The target is ureidoglycolate hydrolase from an Acidimicrobiaceae bacterium.

Target sequence: MKLIAEPLTTDGFTPFGQVITAPNTYGRQTFTGSLAHADRPPVLSTTHTPARQAPFIIDRLERHPHSSQTFLPLDVGRWLIVAATAADSSQVRAFIADGMTGVTIGRGIWHGSLTALDRDASFAVMMWKNDAPDDDEWATITPLTIEVPPAT

Starting minibinder sequence: SNLSPEERAARLKRYQDQAAEVALVLQKYGKEIEAIPGEDGELAKKKYRATKALAKEMMDSTDLERSEPDAEILMREFRELMAILARNR

Modelled complex:
């Protein structure tokens, strides 16, 4: 099964969460529409991840039943967001984002591993968790090959 | 090692799949592990968190040299955790 990653857009991502854009005008923009938690403590972390080369073979997804999860680029080129409303390869969509764009993945939405394109990346990650066994859930899916169009 | 790129990828995939299998078993027993009382319960929670964190890292690893020794650690901690669970059932 093969999927070609598409540009991240607000409308395209709506089933999975909220796109967080960098403002190009002065002032504050608020992105709370997909933030959700179930009375667990907030955890703000950073992570560093190596670049990976397409195509990607995805055979498992993760979700967080009690929290949304926000990814904010700190030092990122292009990156890949893999999301699904069900743990089923036919429901998977893949989005290419630039380093000025973050996302909140909604509570309970299935997603793939954080994946940097082009170069190594660092992200801030915000979610709510207490290290209980049900902070996350994993599922195996029929293997899916994700292709990434060249940078323009 | 002098493995080809294909041989390296295949070995890495096997370690990733081993870690994923462990993660699914931990998921299956997570509630039961959390419910274990006493010192065994505290030990089981620590081992659960450590084993799950290592499995998650290994599932996405591109570093074969780290994955090989990590697989030994993963399986040891997993077996010890399952032994704690078994003696409390």
């Amino acid at each position: 099964m093969k999927l070609i990653a598409e540009p991240l857009t607000t409308d395209g991502f709506t089933p999975f969460g909220q796109v967080i854009t960098a403002p190009n005008t002065y002032g504050r923009q608020t992105f709370t529409g997909s933030l959700a938690h179930a009375d667990r403590p907030p955890v703000l972390s950073t992570t560093h991840t190596p670049a990976r080369q397409a195509p990607f073979i995805i055979d498992r997804l993760e979700r967080h039943p009690h929290s949304s999860q926000t990814f904010l680029p700190l030092d990122v080129g292009r990156w890949l967001i893999v999301a699904a409303t069900a743990a089923d390869s036919s429901q998977v969509r893949a989005f290419i984002a630039d380093g000025m764009t973050g996302v909140t993945i909604g509570r309970g939405i299935w997603h793939g591993s954080l994946t940097a394109l082009d170069r190594d990346a660092s992200f801030a990650v915000m979610m709510w968790k207490n290290d209980a066994p049900d902070d996350d859930e994993w599922a195996t899916i029929t293997p899916l090959t994700i292709e990434v169009p060249p940078a323009t | 090692s002098n493995l080809s790129p294909e041989e390296r990828a295949a070995r890495l995939k096997r370690y990733q799949d081993q870690a994923a299998e462990v993660a699914l078993v931990l998921q299956k027993y997570g509630k039961e592990i959390e419910a274990i009382p006493g010192e065994d319960g505290e030990l089981a929670k620590k081992k659960y968190r450590a084993t799950k964190a290592l499995a998650k890292e290994m599932m996405d690893s591109t570093d074969l040299e780290r994955s090989e020794p990590d697989a030994e650690i993963l399986m040891r901690e997993f077996r010890e955790l399952m032994a704690i669970l078994a003696r409390n059932r």

All structures and binding outcomes described here are computed rather than measured.

## Mutant 1: Leu24His

Applied to the starting design, Leu24His is predicted to disfavor binding strongly. Leu24, on the binder's first helix, rests against target Trp138, whereas the mutant cannot be placed reliably on the target. A polar imidazole is probably a poor replacement for leucine beside the indole.

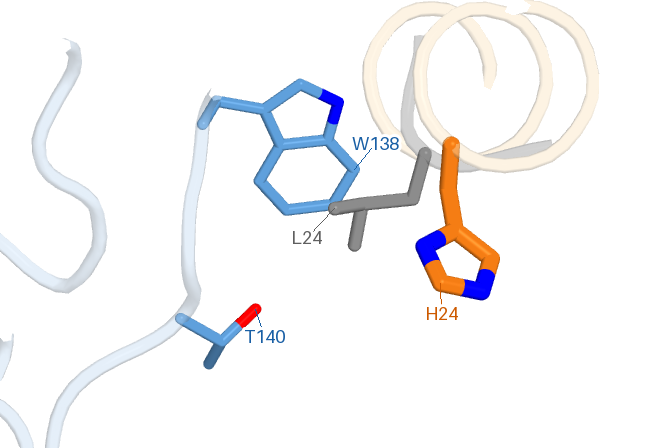
Leu24His near target Trp138 and Thr140, with the old side chain gray, the new one orange and target residues blue. Only one of the repeated predictions is pictured each time, with dashes for its possible hydrogen bonds; the description keeps to bonds found in a majority of the models.

## Mutant 2: Leu24Tyr

Leu24Tyr is expected to impair binding. Tyrosine keeps the contact with target Trp138, reaches Ala139 and forms a hydrogen bond to Thr140. These added contacts do not explain the loss, though the rigid ring may fit less comfortably than leucine.

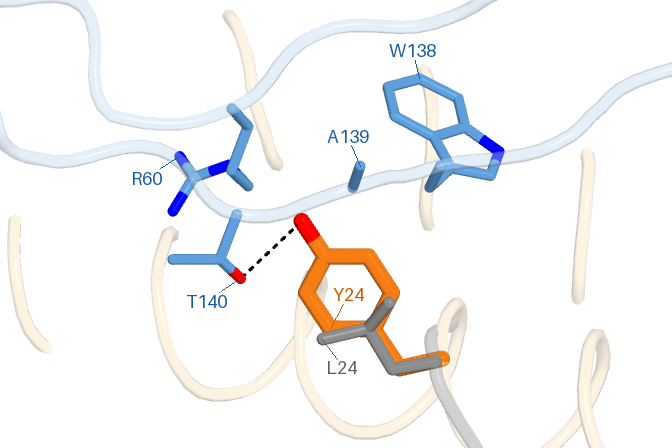
Leu24Tyr with target Arg60, Trp138, Ala139 and Thr140.

## Mutant 3: Leu24Asn

Leu24Asn is modelled as a severely compromised binder. No dependable pose emerges. Asparagine branches much as leucine does but is polar, suggesting that target Trp138 needs a nonpolar partner here.

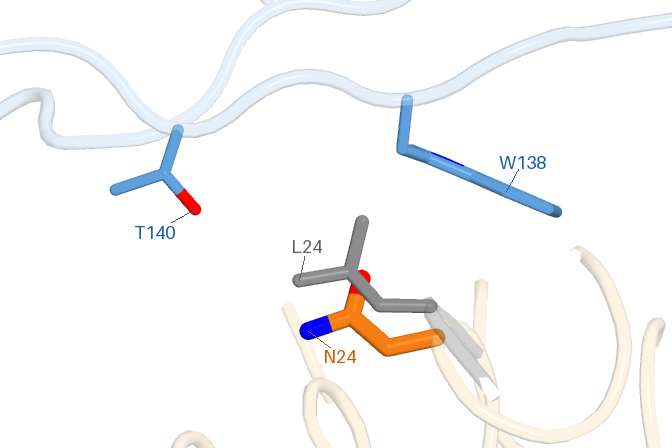
Leu24Asn beside target Trp138 and Thr140.

## Mutant 4: Lys56Glu

The binding prediction for Lys56Glu is a large loss. Lys56, on the binder's second helix, forms a salt bridge with target Glu62 and lies against Trp138. The mutant's placement is uncertain, but reversing the charge would plausibly turn that attraction into repulsion.

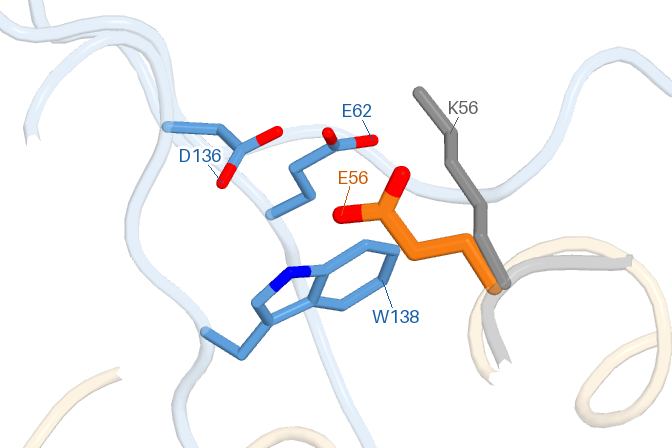
Lys56Glu laid onto the earlier design's pose, with target Glu62, Asp136 and Trp138.

## Mutant 5: Met59Thr

Met59Thr falls far below the current lead in predicted binding. Binder Met59, on the second helix, touches target Arg60 and Trp138 and makes a backbone hydrogen bond to Arg60. The mutant has no well-defined pose. Short, branched threonine probably cannot span both residues as methionine does.

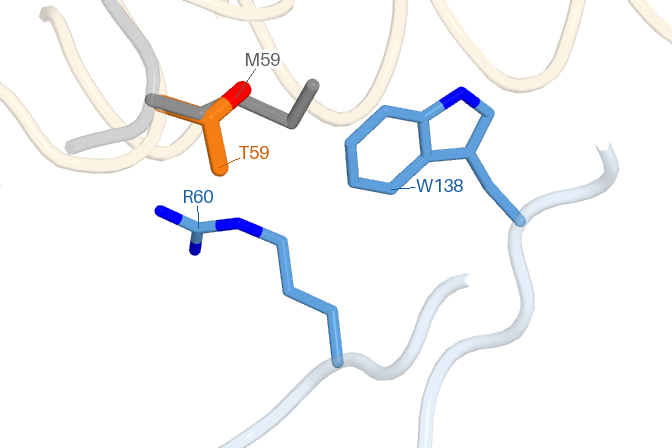
Met59Thr superimposed on the earlier design's pose, with target Arg60 and Trp138.

## Mutant 6: Glu34Arg

In the current lead, Glu34Arg is computed to disfavor binding. Glu34, on the binder's first helix, leans on target Pro133, which offers arginine no complementary charge. With no trustworthy geometry for the mutant, the cause of the loss remains open.

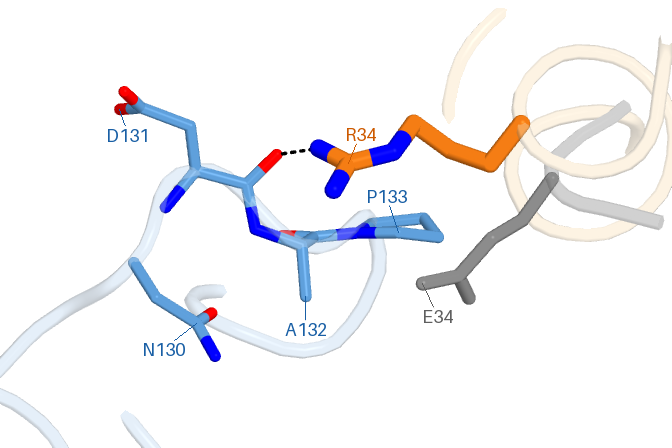
Glu34Arg near target Asn130, Asp131, Ala132 and Pro133.

## Mutant 7: Lys13Asn

Lys13Asn is predicted to impair binding. Binder Lys13, on the first helix, forms a salt bridge with target Asp59, although it also lies near the positive Arg60. The mutant cannot be positioned with confidence. Losing the bridge presumably costs more than relieving the repulsion returns.

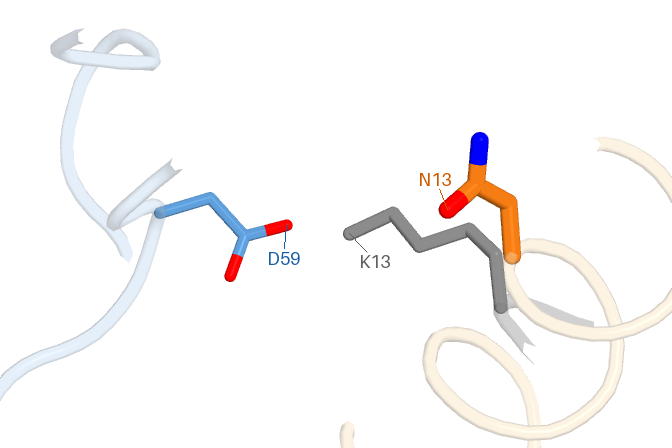
Lys13Asn beside target Asp59.

## Mutant 8: Lys52Met/Asp60Glu

Lys52Met/Asp60Glu is modelled as a much poorer binder. On the binder's second helix, Lys52 pairs with target Asp136 and hydrogen-bonds to the backbone of target Pro133, while Asp60 hydrogen-bonds to target Ser113. Methionine can make neither of lysine's polar interactions, but the pose is unresolved and the blame cannot be divided between the substitutions.

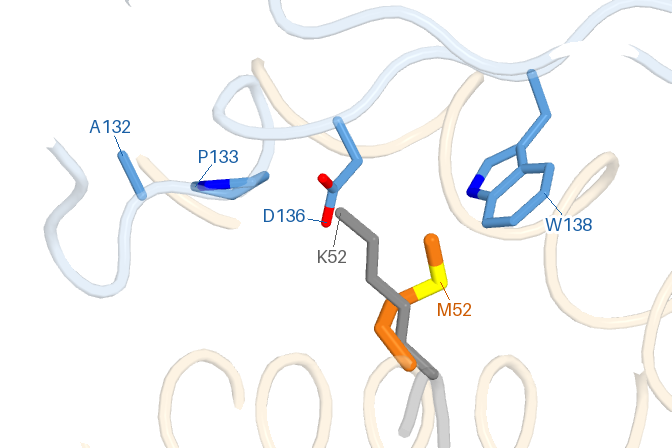
Lys52Met with target Ala132, Pro133, Asp136 and Trp138.

## Mutant 9: Lys13Ser/Asp60Leu

For Lys13Ser/Asp60Leu, the computed result is a large loss of binding. The substitutions remove the groups that bond to target Asp59 and Ser113, and no reliable complex results. The drop exceeds that of Lys13Asn, hinting that binder Asp60 matters, though neither substitution is tested alone.

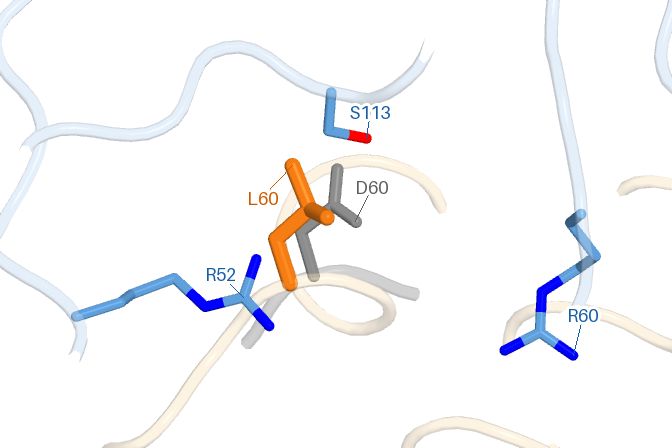
Asp60Leu with target Arg52, Arg60 and Ser113.

## Mutant 10: Glu34Asp

Glu34Asp roughly matches the current lead in predicted binding. The shorter acid still touches target Pro133, so glutamate's extra reach seems unimportant. The starting design remains the lead.

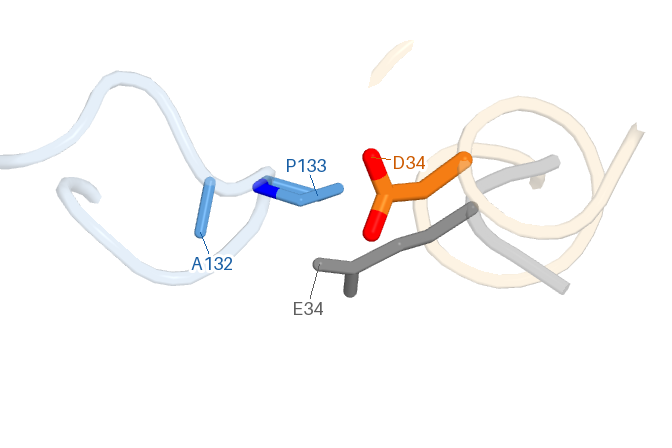
Glu34Asp beside target Ala132 and Pro133.

## Mutant 11: Tyr48Phe/Phe78Leu

Applied to the current lead, Tyr48Phe/Phe78Leu is predicted to favor binding, and both substitutions are carried forward. Binder residue 48, on the second helix, meets target Pro133 with or without its hydroxyl. Residue 78, on the binder's third helix, has no consistent target contact in either form. A less polar ring may suit the proline, or leucine may adjust the binder's own packing, but the contacts do not settle which.

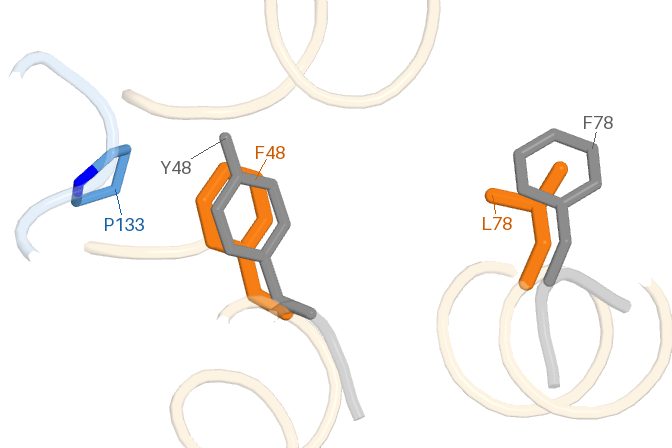
Tyr48Phe/Phe78Leu, shown with target Pro133.

## Mutant 12: Gly30His

Gly30His is expected to weaken binding. Gly30, on the binder's first helix, only grazes target Pro133, whereas histidine presses against it. The added bulk may keep neighboring residues from seating properly.

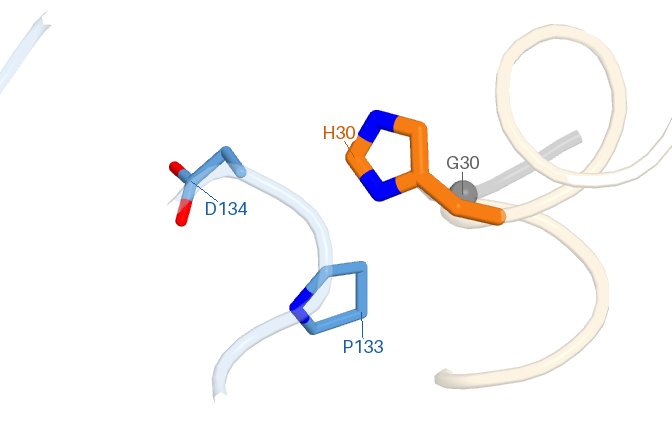
Gly30His near target Pro133 and Asp134.

## Mutant 13: Gln27Val/Met59Glu

Gln27Val/Met59Glu is modelled as a badly compromised binder. Gln27, on the binder's first helix, lies along target Glu137 and hydrogen-bonds to the backbone of Trp138. Valine's side chain cannot make that bond, and glutamate puts a charge where binder Met59 covers the indole. Either could be responsible, and the mutant yields no convincing pose.

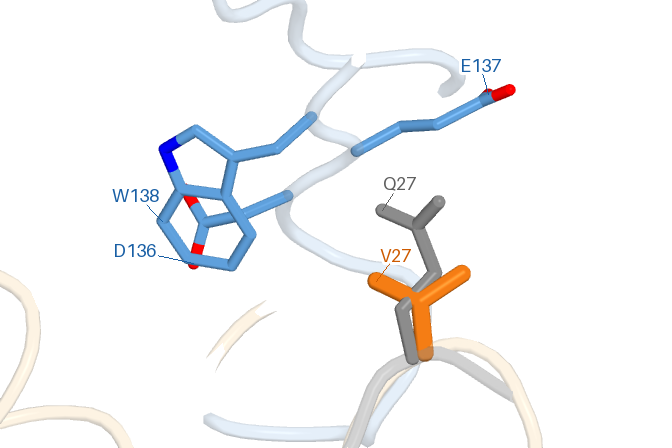
Gln27Val laid onto the earlier design's pose, with target Asp136, Glu137 and Trp138.

## Mutant 14: Glu34Phe

The binding prediction for Glu34Phe is a gain, making this mutant the current lead. The partner is still target Pro133, now met by an aromatic ring instead of an acid. Aromatic faces associate well with proline, which may explain why phenylalanine does better than all three charged residues seen here.

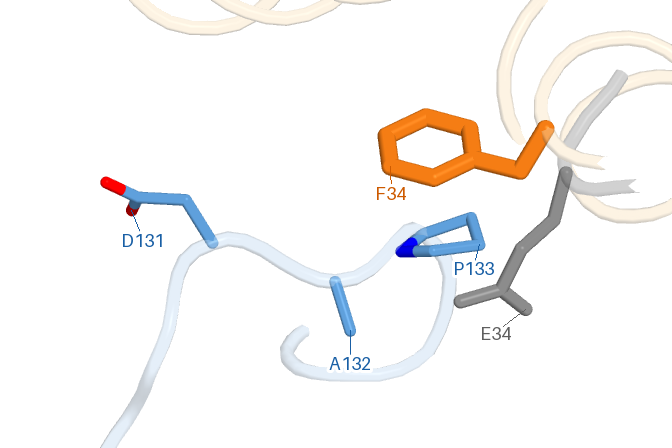
Glu34Phe with target Asp131, Ala132 and Pro133.

## Mutant 15: Leu24Gln/Phe34Ile

Leu24Gln/Phe34Ile greatly underperforms the current lead in computed binding. Isoleucine stays on target Pro133, while glutamine trades packing against target Trp138 for a hydrogen bond to its backbone. Elsewhere, binder Asp17 gains a salt bridge with target Arg60, and binder Lys52 loses its packing against Trp138. Reduced cover of the tryptophan would fit the earlier losses from polar replacements of Leu24, but Phe34Ile may also contribute.

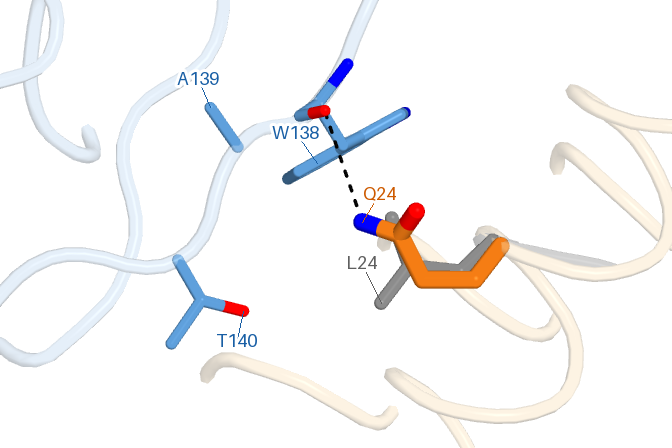
Leu24Gln beside target Trp138, Ala139 and Thr140.

## Mutant 16: Ala20Leu

Added to the current lead, Ala20Leu is predicted to favor binding and is kept. Ala20, on the binder's first helix, touches only target Arg60. Leucine retains that contact and extends to target Trp138, probably filling space beside the indole with nonpolar surface.

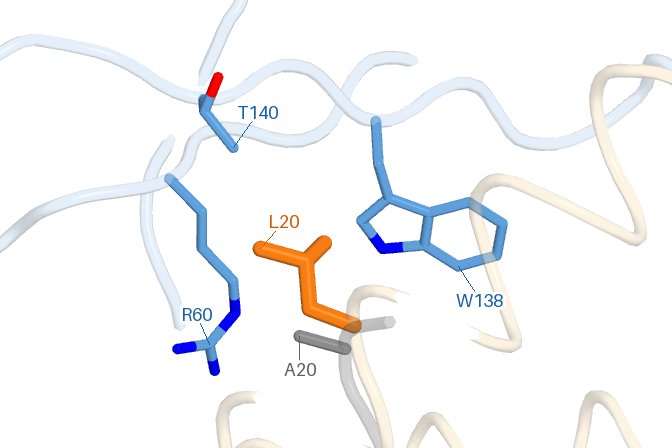
Ala20Leu with target Arg60, Trp138 and Thr140.

## Mutant 17: Gln27His

Gln27His is expected to impair binding severely. Histidine still lies against target Glu137 but loses the hydrogen bond to the Trp138 backbone. That bond appears to be important and to depend on the reach and geometry of glutamine's amide.

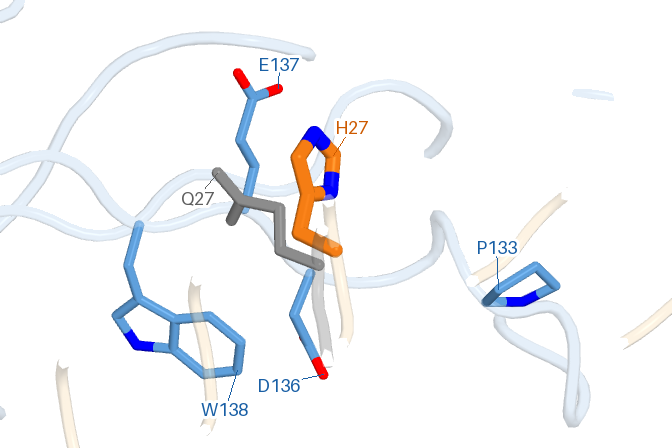
Gln27His with target Pro133, Asp136, Glu137 and Trp138.

## The final design

The best design is mutant 16, which carries Ala20Leu/Glu34Phe/Tyr48Phe/Phe78Leu. Its predicted binding is far better than that of the starting design, and its interface is modelled with confidence.

Final sequence: SNLSPEERAARLKRYQDQALEVALVLQKYGKEIFAIPGEDGELAKKKFRATKALAKEMMDSTDLERSEPDAEILMRELRELMAILARNR

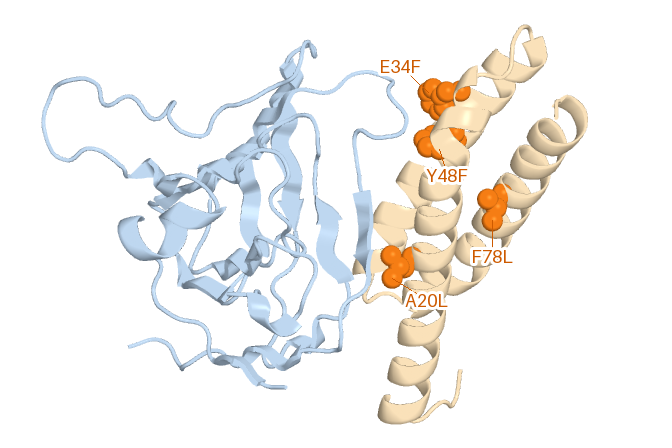
The whole final complex, with the target pale blue, the binder pale orange and side chains that differ from the start as orange spheres.

## What the target asks of a binder

The predictions favor nonpolar cover for two target residues. Trp138 is best served by aliphatic side chains, with leucine at binder positions 20 and 24 and methionine at 59. Pro133 is met by phenylalanine at binder positions 34 and 48, although only the gain at 34 is shown in isolation.

Around these patches, the predictions favor keeping specific polar partners. Binder Gln27 bonds to the backbone of target Trp138, binder Lys56 pairs with target Glu62 and Asp136, and binder Lys13 pairs with target Asp59. On the weaker evidence of double mutants, binder Lys52 is also worth keeping for target Asp136, and binder Asp60 for target Ser113 and Arg60.

On the binder, the predictions disfavor polar residues or tyrosine at 24, histidine at 27 or 30, arginine at 34, charge reversal at 56 and threonine at 59. An added contact is not enough in itself: the clearest predicted gains come from placing nonpolar side chains against the target's rings while leaving the polar anchors in place.